# Minibinder variants against shikimate kinase

The target was shikimate kinase from a Marinimicrobia bacterium.

Target sequence: MNIYLIGMMGSGKSTVGKILSKKLEIPFLDIDHYIEVKAHKTISEIFTEDGESRFRQLESEVLETIENSNVVAACGGGIVLNQTNRNQLASSGKVIFLDTSIPVLAKRLQSVIDRPLLGGKEVENELSRLWADRENLYKDTCHFSVNTNQSTAEEVAINIYNQIN

Starting binder sequence: HKLSPELEKAMKKEIKEWAKILDEVKEEYEANPKSEKFKDFSEPLFYQYINDNYEYYYLYYVRKYQEIAKQ

The predicted pose of the binder on its target:
């Protein structure tokens, strides 16, 4: 049985997932990284050369590949947009939604970019638009959620560990 | 979500400019991952941060150009 972490970009899925995988003594998998390995291309190259629909298809192929595994998987923020992916997540593992507020996500996304093209308010506005499209998909797909806004990644991972053990 | 060829080319150009900015940040990190700028990153967290930004800016520019096409 897999443990899937879903949530908006910037919610800490890989950090929480790595800690949780150590506590569960099972492997950690970053799905976006696995896609890059499988496609022999970076995420940027896949989006720009092949398009978003190709990237979503690669997500679905990775989910099928790992369906009988026993890993903690950090999922890309848009994995829930595809109904086949939502069905696959629900049928092959336990799905945990990392619930992070828009201001926290925006701060994390811009933390080390020296030459931002967008102001912080514009980033928050766009994250809010993405959130409007995704909120119900995350909530309908997950088995439970964890609020991350005032918790360390370690505290979030312990919370998840206690709920699944 | 089909754009005209001209709009699609312009959109892809902007997305590639962002990819270059993120590639520069990746190069900085790989050259000195323990620097003050990157002190709060582990390696898995840094690459997730980069990939999140690639996706974010792709989606941002797709929306921007779809709005332009409506005008």
């Amino acid at each position: 049985m897999n443990i899937y972490l879903i949530g908006m970009m910037g919610s800490g899925k890989s950090t929480v997932g790595k800690i949780l995988s150590k506590k569960l003594e099972i492997p950690f998998l970053d799905i976006d990284h696995y896609i890059e390995v499988k496609a022999h291309k970076t995420i940027s190259e896949i989006f720009t050369e092949d398009g978003e629909s190709r990237f979503r298809q690669l997500e679905s192929e990775v989910l099928e590949t790992i369906e009988n595994s026993n890993v903690v998987a950090a999922c890309g923020g848009g994995i829930v947009l595809n109904q086949t992916n939502r069905n696959q997540l629900a049928s092959s593992g336990k799905v945990i939604f990392l619930d992070t507020s828009i201001p926290v996500l925006a701060k994390r996304l811009q933390s080390v970019i020296d030459r931002p093209l967008l102001g912080g308010k514009e980033v928050e506005n766009e994250l809010s638009r993405l959130w409007a499209d995704r909120e119900n998909l995350y909530k309908d797909t997950c088995h439970f959620s964890v609020n991350t806004n005032q918790s360390t990644a370690e505290e979030v991972a312990i919370n998840i560990y206690n709920q699944i053990n | 979500h089909k754009l005209s060829p001209e709009l699609e080319k312009a959109m892809k150009k902007e997305i590639k400019e962002w990819a270059k900015i993120l590639d520069e940040v990746k190069e900085e990190y790989e050259a000195n991952p323990k620097s003050e700028k990157f002190k709060d990153f582990s390696e898995p967290l840094f690459y997730q941060y980069i990939n999140d930004n690639y996706e974010y800016y792709y989606l941002y520019y797709v929306r921007k150009y779809q709005e332009i096409a409506k005008q």

All structures and binding outcomes described here were predicted by computation rather than measured.

## Helix 2 beside the target's N-terminal region, with accompanying mutations

Trial 1 changed D to F at position 52, and the variant scored below the starting design, which remained the reference. The aspartate, in helix 2, had rested against target M9 and hydrogen-bonded to the backbone of G10. The variant could not be placed reliably, but a phenyl ring cannot make that bond and may have been too bulky so close to the target backbone.

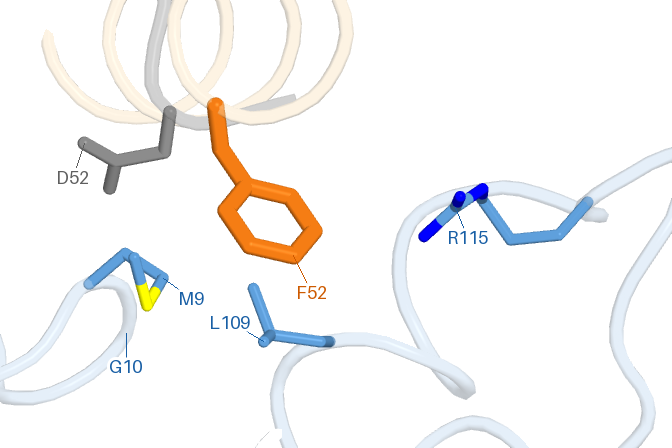
D to F at position 52, with the old side chain gray, the new one orange and target M9, G10, L109 and R115 blue. These views use one predicted model apiece and draw its polar contacts as dashes; the discussion ignores those that don't recur across predictions.

Trial 2 combined E to L at position 24 with Q to I at position 48, and was predicted to impair binding. Binder E24, in helix 1, had formed a salt bridge with target R115, while binder Q48 had hydrogen-bonded to target S14. No dependable pose emerged. Neither hydrophobic replacement could supply those polar interactions, so either might have been responsible.

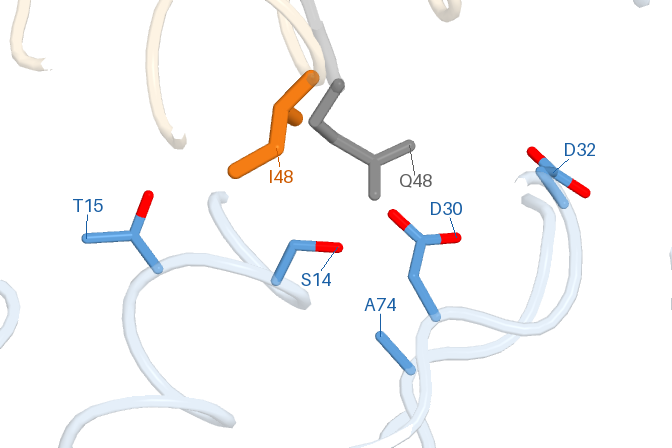
Q to I at position 48, with target S14, T15, D30 and D32.

In trial 3, Q to Y at position 48 and Y to W at position 60 gave a design inferior by the score. Besides the glutamine at target S14, this removed a tyrosine that had touched target L118 and E126 and hydrogen-bonded to E122. Both replacements were larger, making crowding plausible, but the modelled complex was too uncertain to show it.

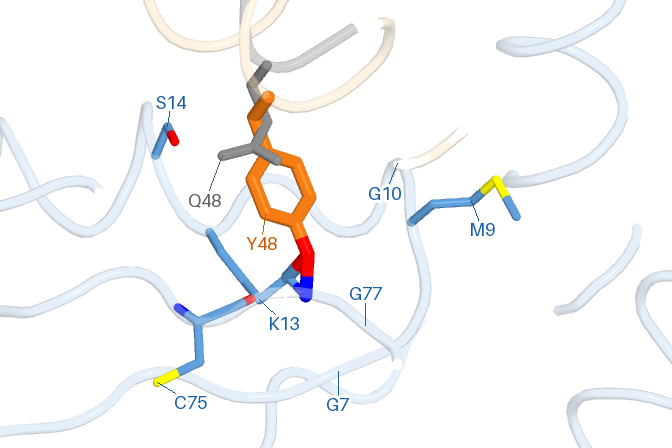
Q to Y at position 48, with target M9, G10, K13 and S14.

Trial 4, L to D at position 45, was predicted to bind more tightly and became the reference. The leucine had only grazed target T15, whereas the aspartate sat against it and made a hydrogen bond. A short polar side chain probably suited this hydroxyl-bearing patch better than a hydrophobic one with little to bury against.

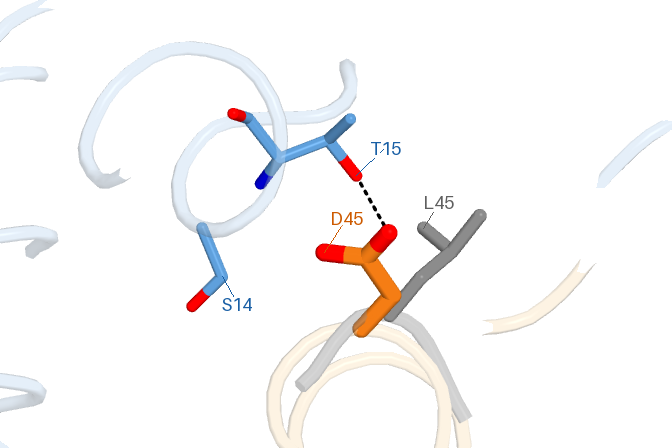
L to D at position 45, with target S14 and T15.

Trial 5 changed D to T at position 45 and scored about level with the reference, so aspartate stayed. Threonine lay against target S14 and T15 without the hydrogen bond. This suggested that small size and polarity mattered more here than that particular bond or the negative charge.

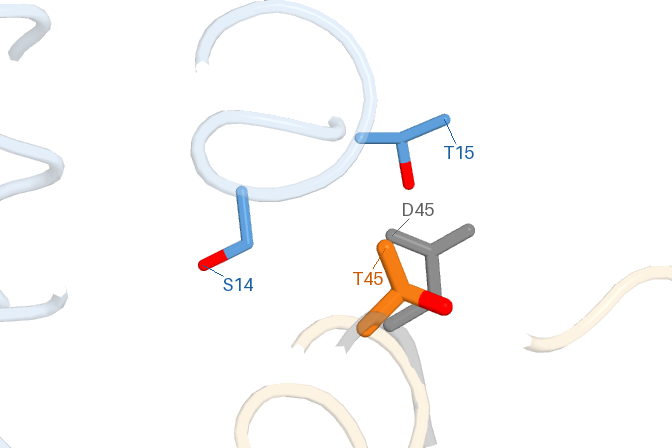
D to T at position 45, with target S14 and T15.

## Around target residues 112 to 130, and back to target T15

Trial 6 paired Y to F at position 56 with Y to K at position 60. It scored above the reference, and both mutations were carried forward. Binder F56 kept the tyrosine's contacts with target M9, L109, V123, E126 and L127 and added L118 and L130, a largely hydrophobic setting for a ring without a hydroxyl. Binder K60 still touched target L118 and E126, and replaced the hydrogen bond to E122 with a salt bridge. Either change could have helped.

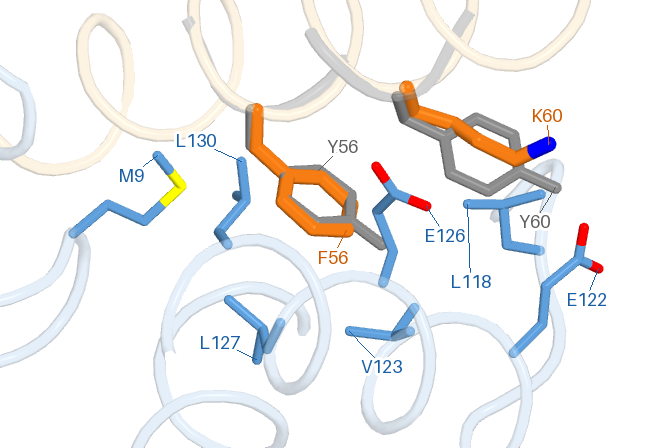
Y to F at position 56 and Y to K at position 60, with target M9, L118, E122, E126 and L130.

Trial 7 made W to V at position 18 and K to E at position 37, and the pair was predicted to bind more weakly. Valine retained the tryptophan's contact with target L117. In the binder's loop, K37 had hydrogen-bonded to the backbone of target V112 and formed a salt bridge with D114; glutamate paired with target R115 instead. Binder F38 also lost target V112, so a loosened loop was one possible cause.

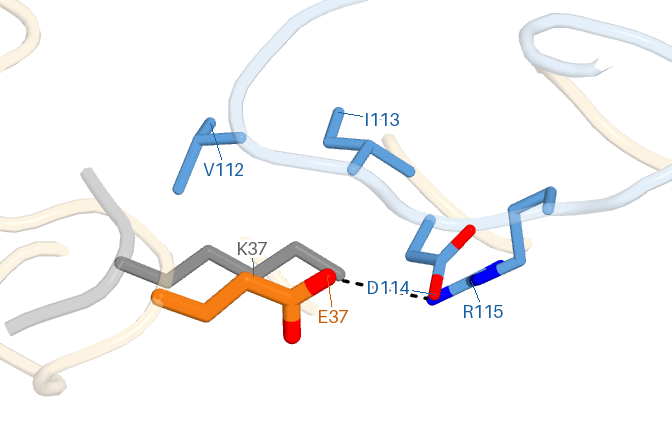
K to E at position 37, with target V112, I113, D114 and R115.

Trial 8 repeated D to T at position 45 on the newer reference, and predicted binding was essentially unchanged. Threonine again traded hydrogen bonding to target T15 for contact with S14 and T15. New hydrogen bonds, from binder Q48 to the target K13 backbone and from binder N51 to target E36, may have compensated. Aspartate was retained.

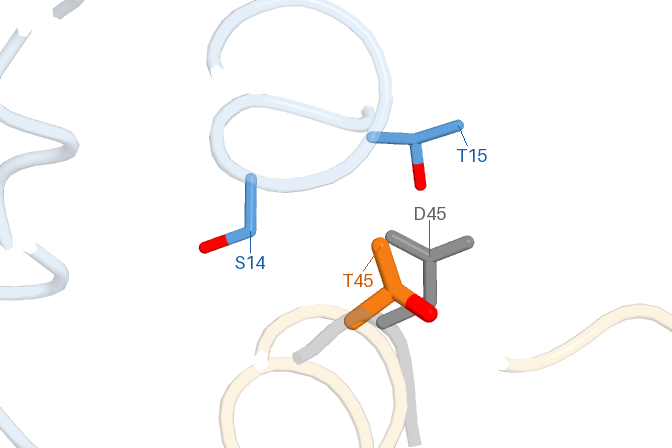
D to T at position 45, beside target S14 and T15.

With I to F at position 21, trial 9 scored below the reference. The isoleucine, in helix 1, had lain against target R115 and L117, while the phenylalanine met I113 and R115. Binder W18 also lost target L117, and binder N53 lost target L109. The larger ring seemed to disturb the fit around this target loop, despite some new contacts elsewhere.

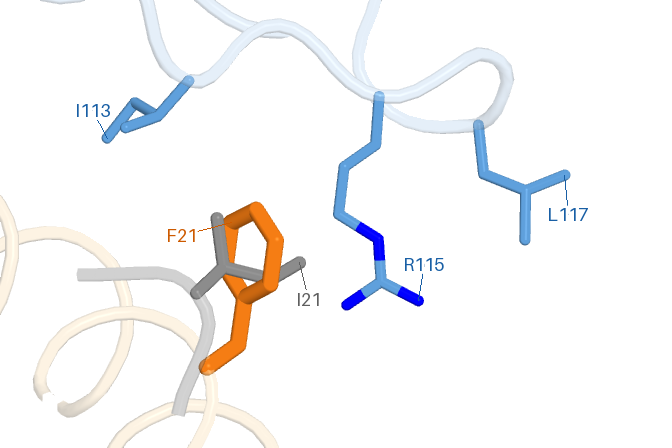
I to F at position 21, with target I113, R115 and L117.

Trial 10 combined K to R at position 37 with F to Y at position 56. It was comparable by the score, and neither was kept. Arginine preserved the hydrogen bond to the target V112 backbone but not the salt bridge to D114. Tyrosine lost target L109, L118, V123 and L127 but hydrogen-bonded to E126. Unless the mutations offset each other, either ring was acceptable, which cautioned against crediting phenylalanine alone for trial 6.

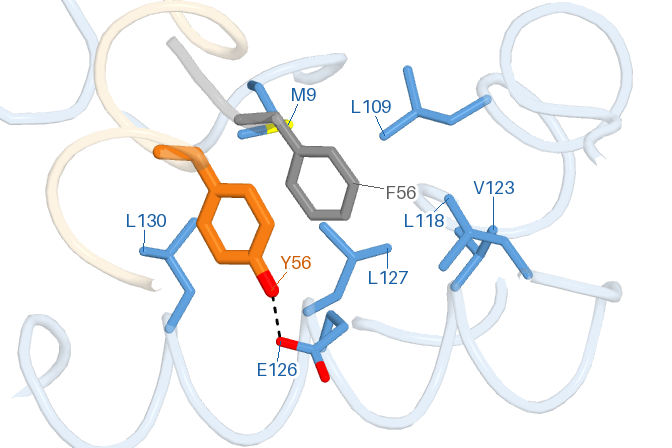
F to Y at position 56, with target M9, L109, V123, E126 and L130.

## The C-terminal part of helix 2 and the binder's loop

Trial 11, E to D at position 67, made no appreciable difference to predicted binding, and the reference stood. Neither side chain held a persistent contact with the target, so shortening the acid presumably had little to disturb.

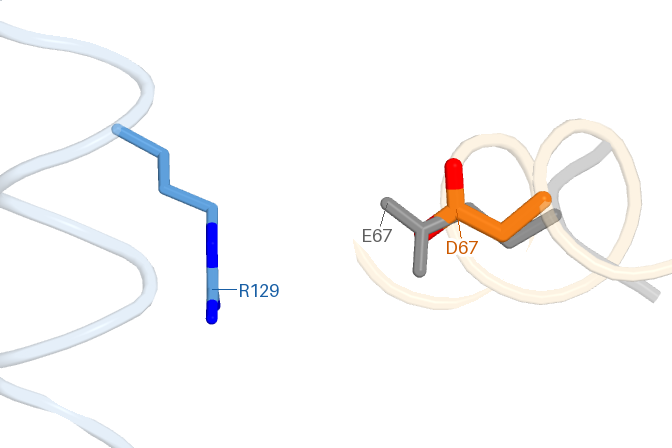
E to D at position 67, with target R129.

Trial 12 introduced K to H at position 37 and E to Y at position 55, which together were predicted to impair binding. Histidine only brushed target V112 and D114, without the lysine's hydrogen bond or salt bridge. Tyrosine kept contact with target M9 and F47 but gave up the glutamate's salt bridges to target R56 and R134. Lost charge pairing was a likely cause, at either site or both.

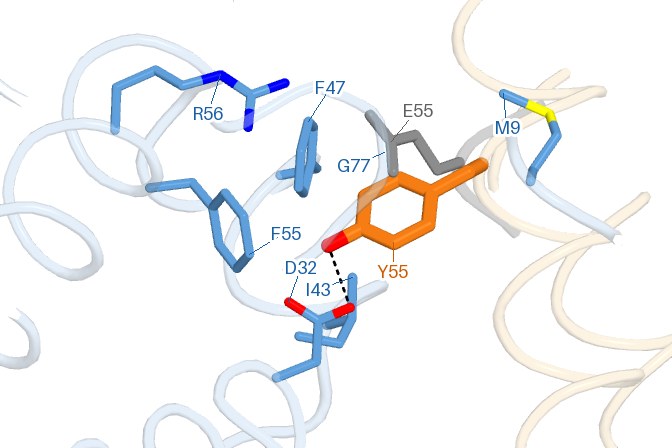
E to Y at position 55, with target M9, F47 and R56.

## Around target R108 and V112

Trial 13 changed Y to L at position 49. The variant was superior by the score and became the reference. Tyrosine had touched target L109 and V112 and hydrogen-bonded to their backbones; leucine lay against R108 and V112. Binder F41 gained contact with target S111, binder F46 with target V112, and binder Q48 bonded to the target K13 backbone. The smaller side chain may have let its neighbours settle closer, outweighing the lost bonds.

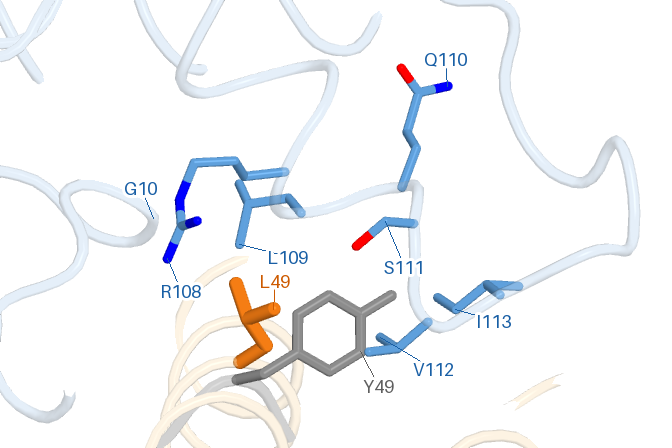
Y to L at position 49, with target R108, L109, S111 and V112.

In trial 14, F to M at position 41 was predicted to weaken binding. This loop phenylalanine had spanned target S111 and V112, whereas methionine reached only V112. Binder L49 also lost target R108, and binder Q48 lost its bond to target K13. The rigid ring perhaps supported this region better than a flexible chain.

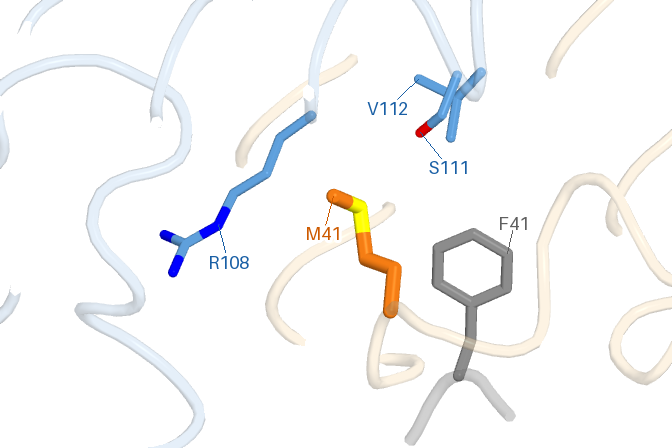
F to M at position 41, with target R108, S111 and V112.

## The flanks at target L117 and S14

Trial 15 paired W to T at position 18 with K to A at position 60. It was predicted to improve binding, and both mutations entered the reference. Threonine scarcely reached target L117, which tryptophan had contacted. Alanine kept target E126 but lost L118 and the salt bridge to E122, and binder E55 lost its bridge to target R134. These contacts did not explain the gain.

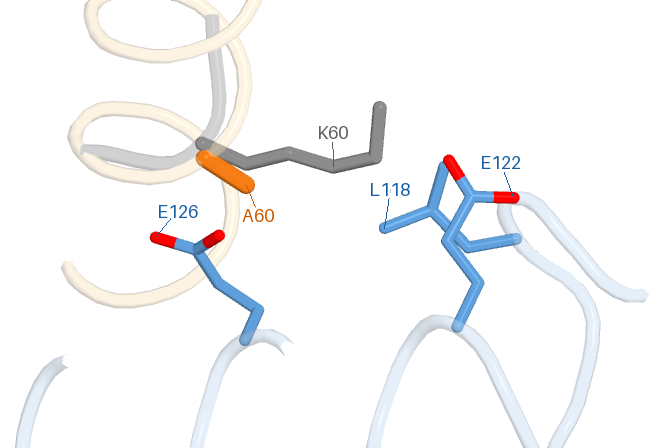
K to A at position 60, with target L118, E122 and E126.

Trial 16 made P to T at position 44 and Q to W at position 48, and scored far below the reference. Proline had rested on target S14 and K18, and glutamine on K13 and S14, with a hydrogen bond to the S14 backbone. The binder shifted: tryptophan now met target G10, R108, L109 and V112, while threonine hardly made contact. Binder I21 lost target L117, and binder K37 lost its bridge to target D114. The indole may not have fitted the glutamine's site, though losing proline could also have contributed.

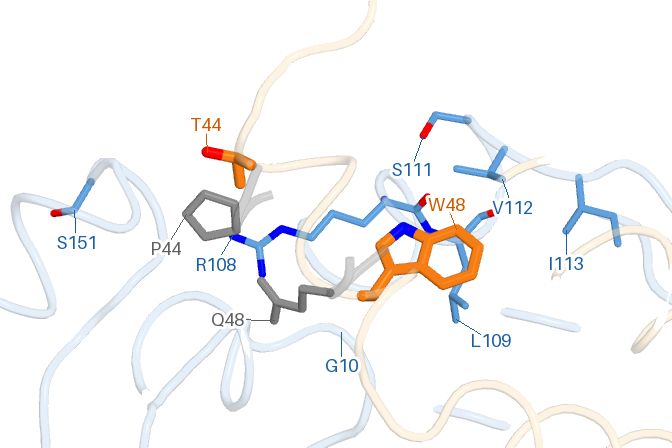
Q to W at position 48 and P to T at position 44, with the old binder laid onto the new pose beside target G10, R108, L109 and V112.

## The whole interface

The best design came from trial 15 and scored far above the start. It differed by T18, D45, L49, F56 and A60, and its interface was predicted with confidence.

Final binder sequence: HKLSPELEKAMKKEIKETAKILDEVKEEYEANPKSEKFKDFSEPDFYQLINDNYEFYYLAYVRKYQEIAKQ

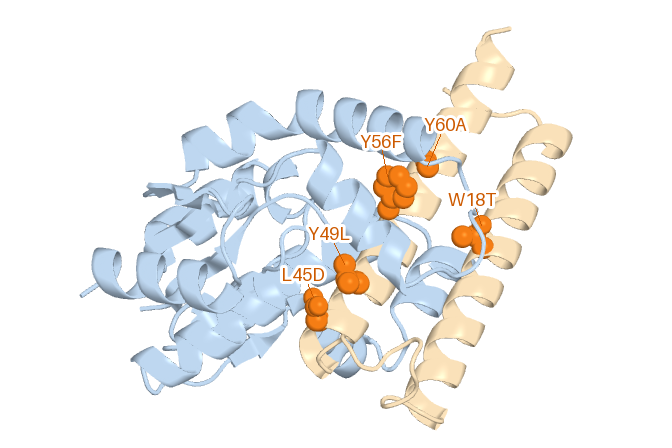
The final complex, with the target pale blue, the binder pale orange and side chains that differ from the start as orange spheres.

The predictions favored an interface carried mainly by helix 2. Its nonpolar contacts came from leucine at binder position 49, against target R108 and V112, and an aromatic ring at 56, against target M9 and L130. Outside that helix, phenylalanine was preferred to methionine at 41, and isoleucine to phenylalanine at 21.

Near the target's N-terminal region, they favored polar binder residues: aspartate or threonine at 45, glutamine at 48 and aspartate at 52. The best design also kept binder K37 and E55 paired with target D114 and R56, respectively. Small residues at binder positions 18 and 60 were favored as a pair, while either acid served at 67.

The predictions argued mainly against hydrophobic or bulky replacements for the binder's polar contacts. That evidence was direct at positions 45 and 52, and only suggestive at 24, 48 and 55, where every mutation came with another.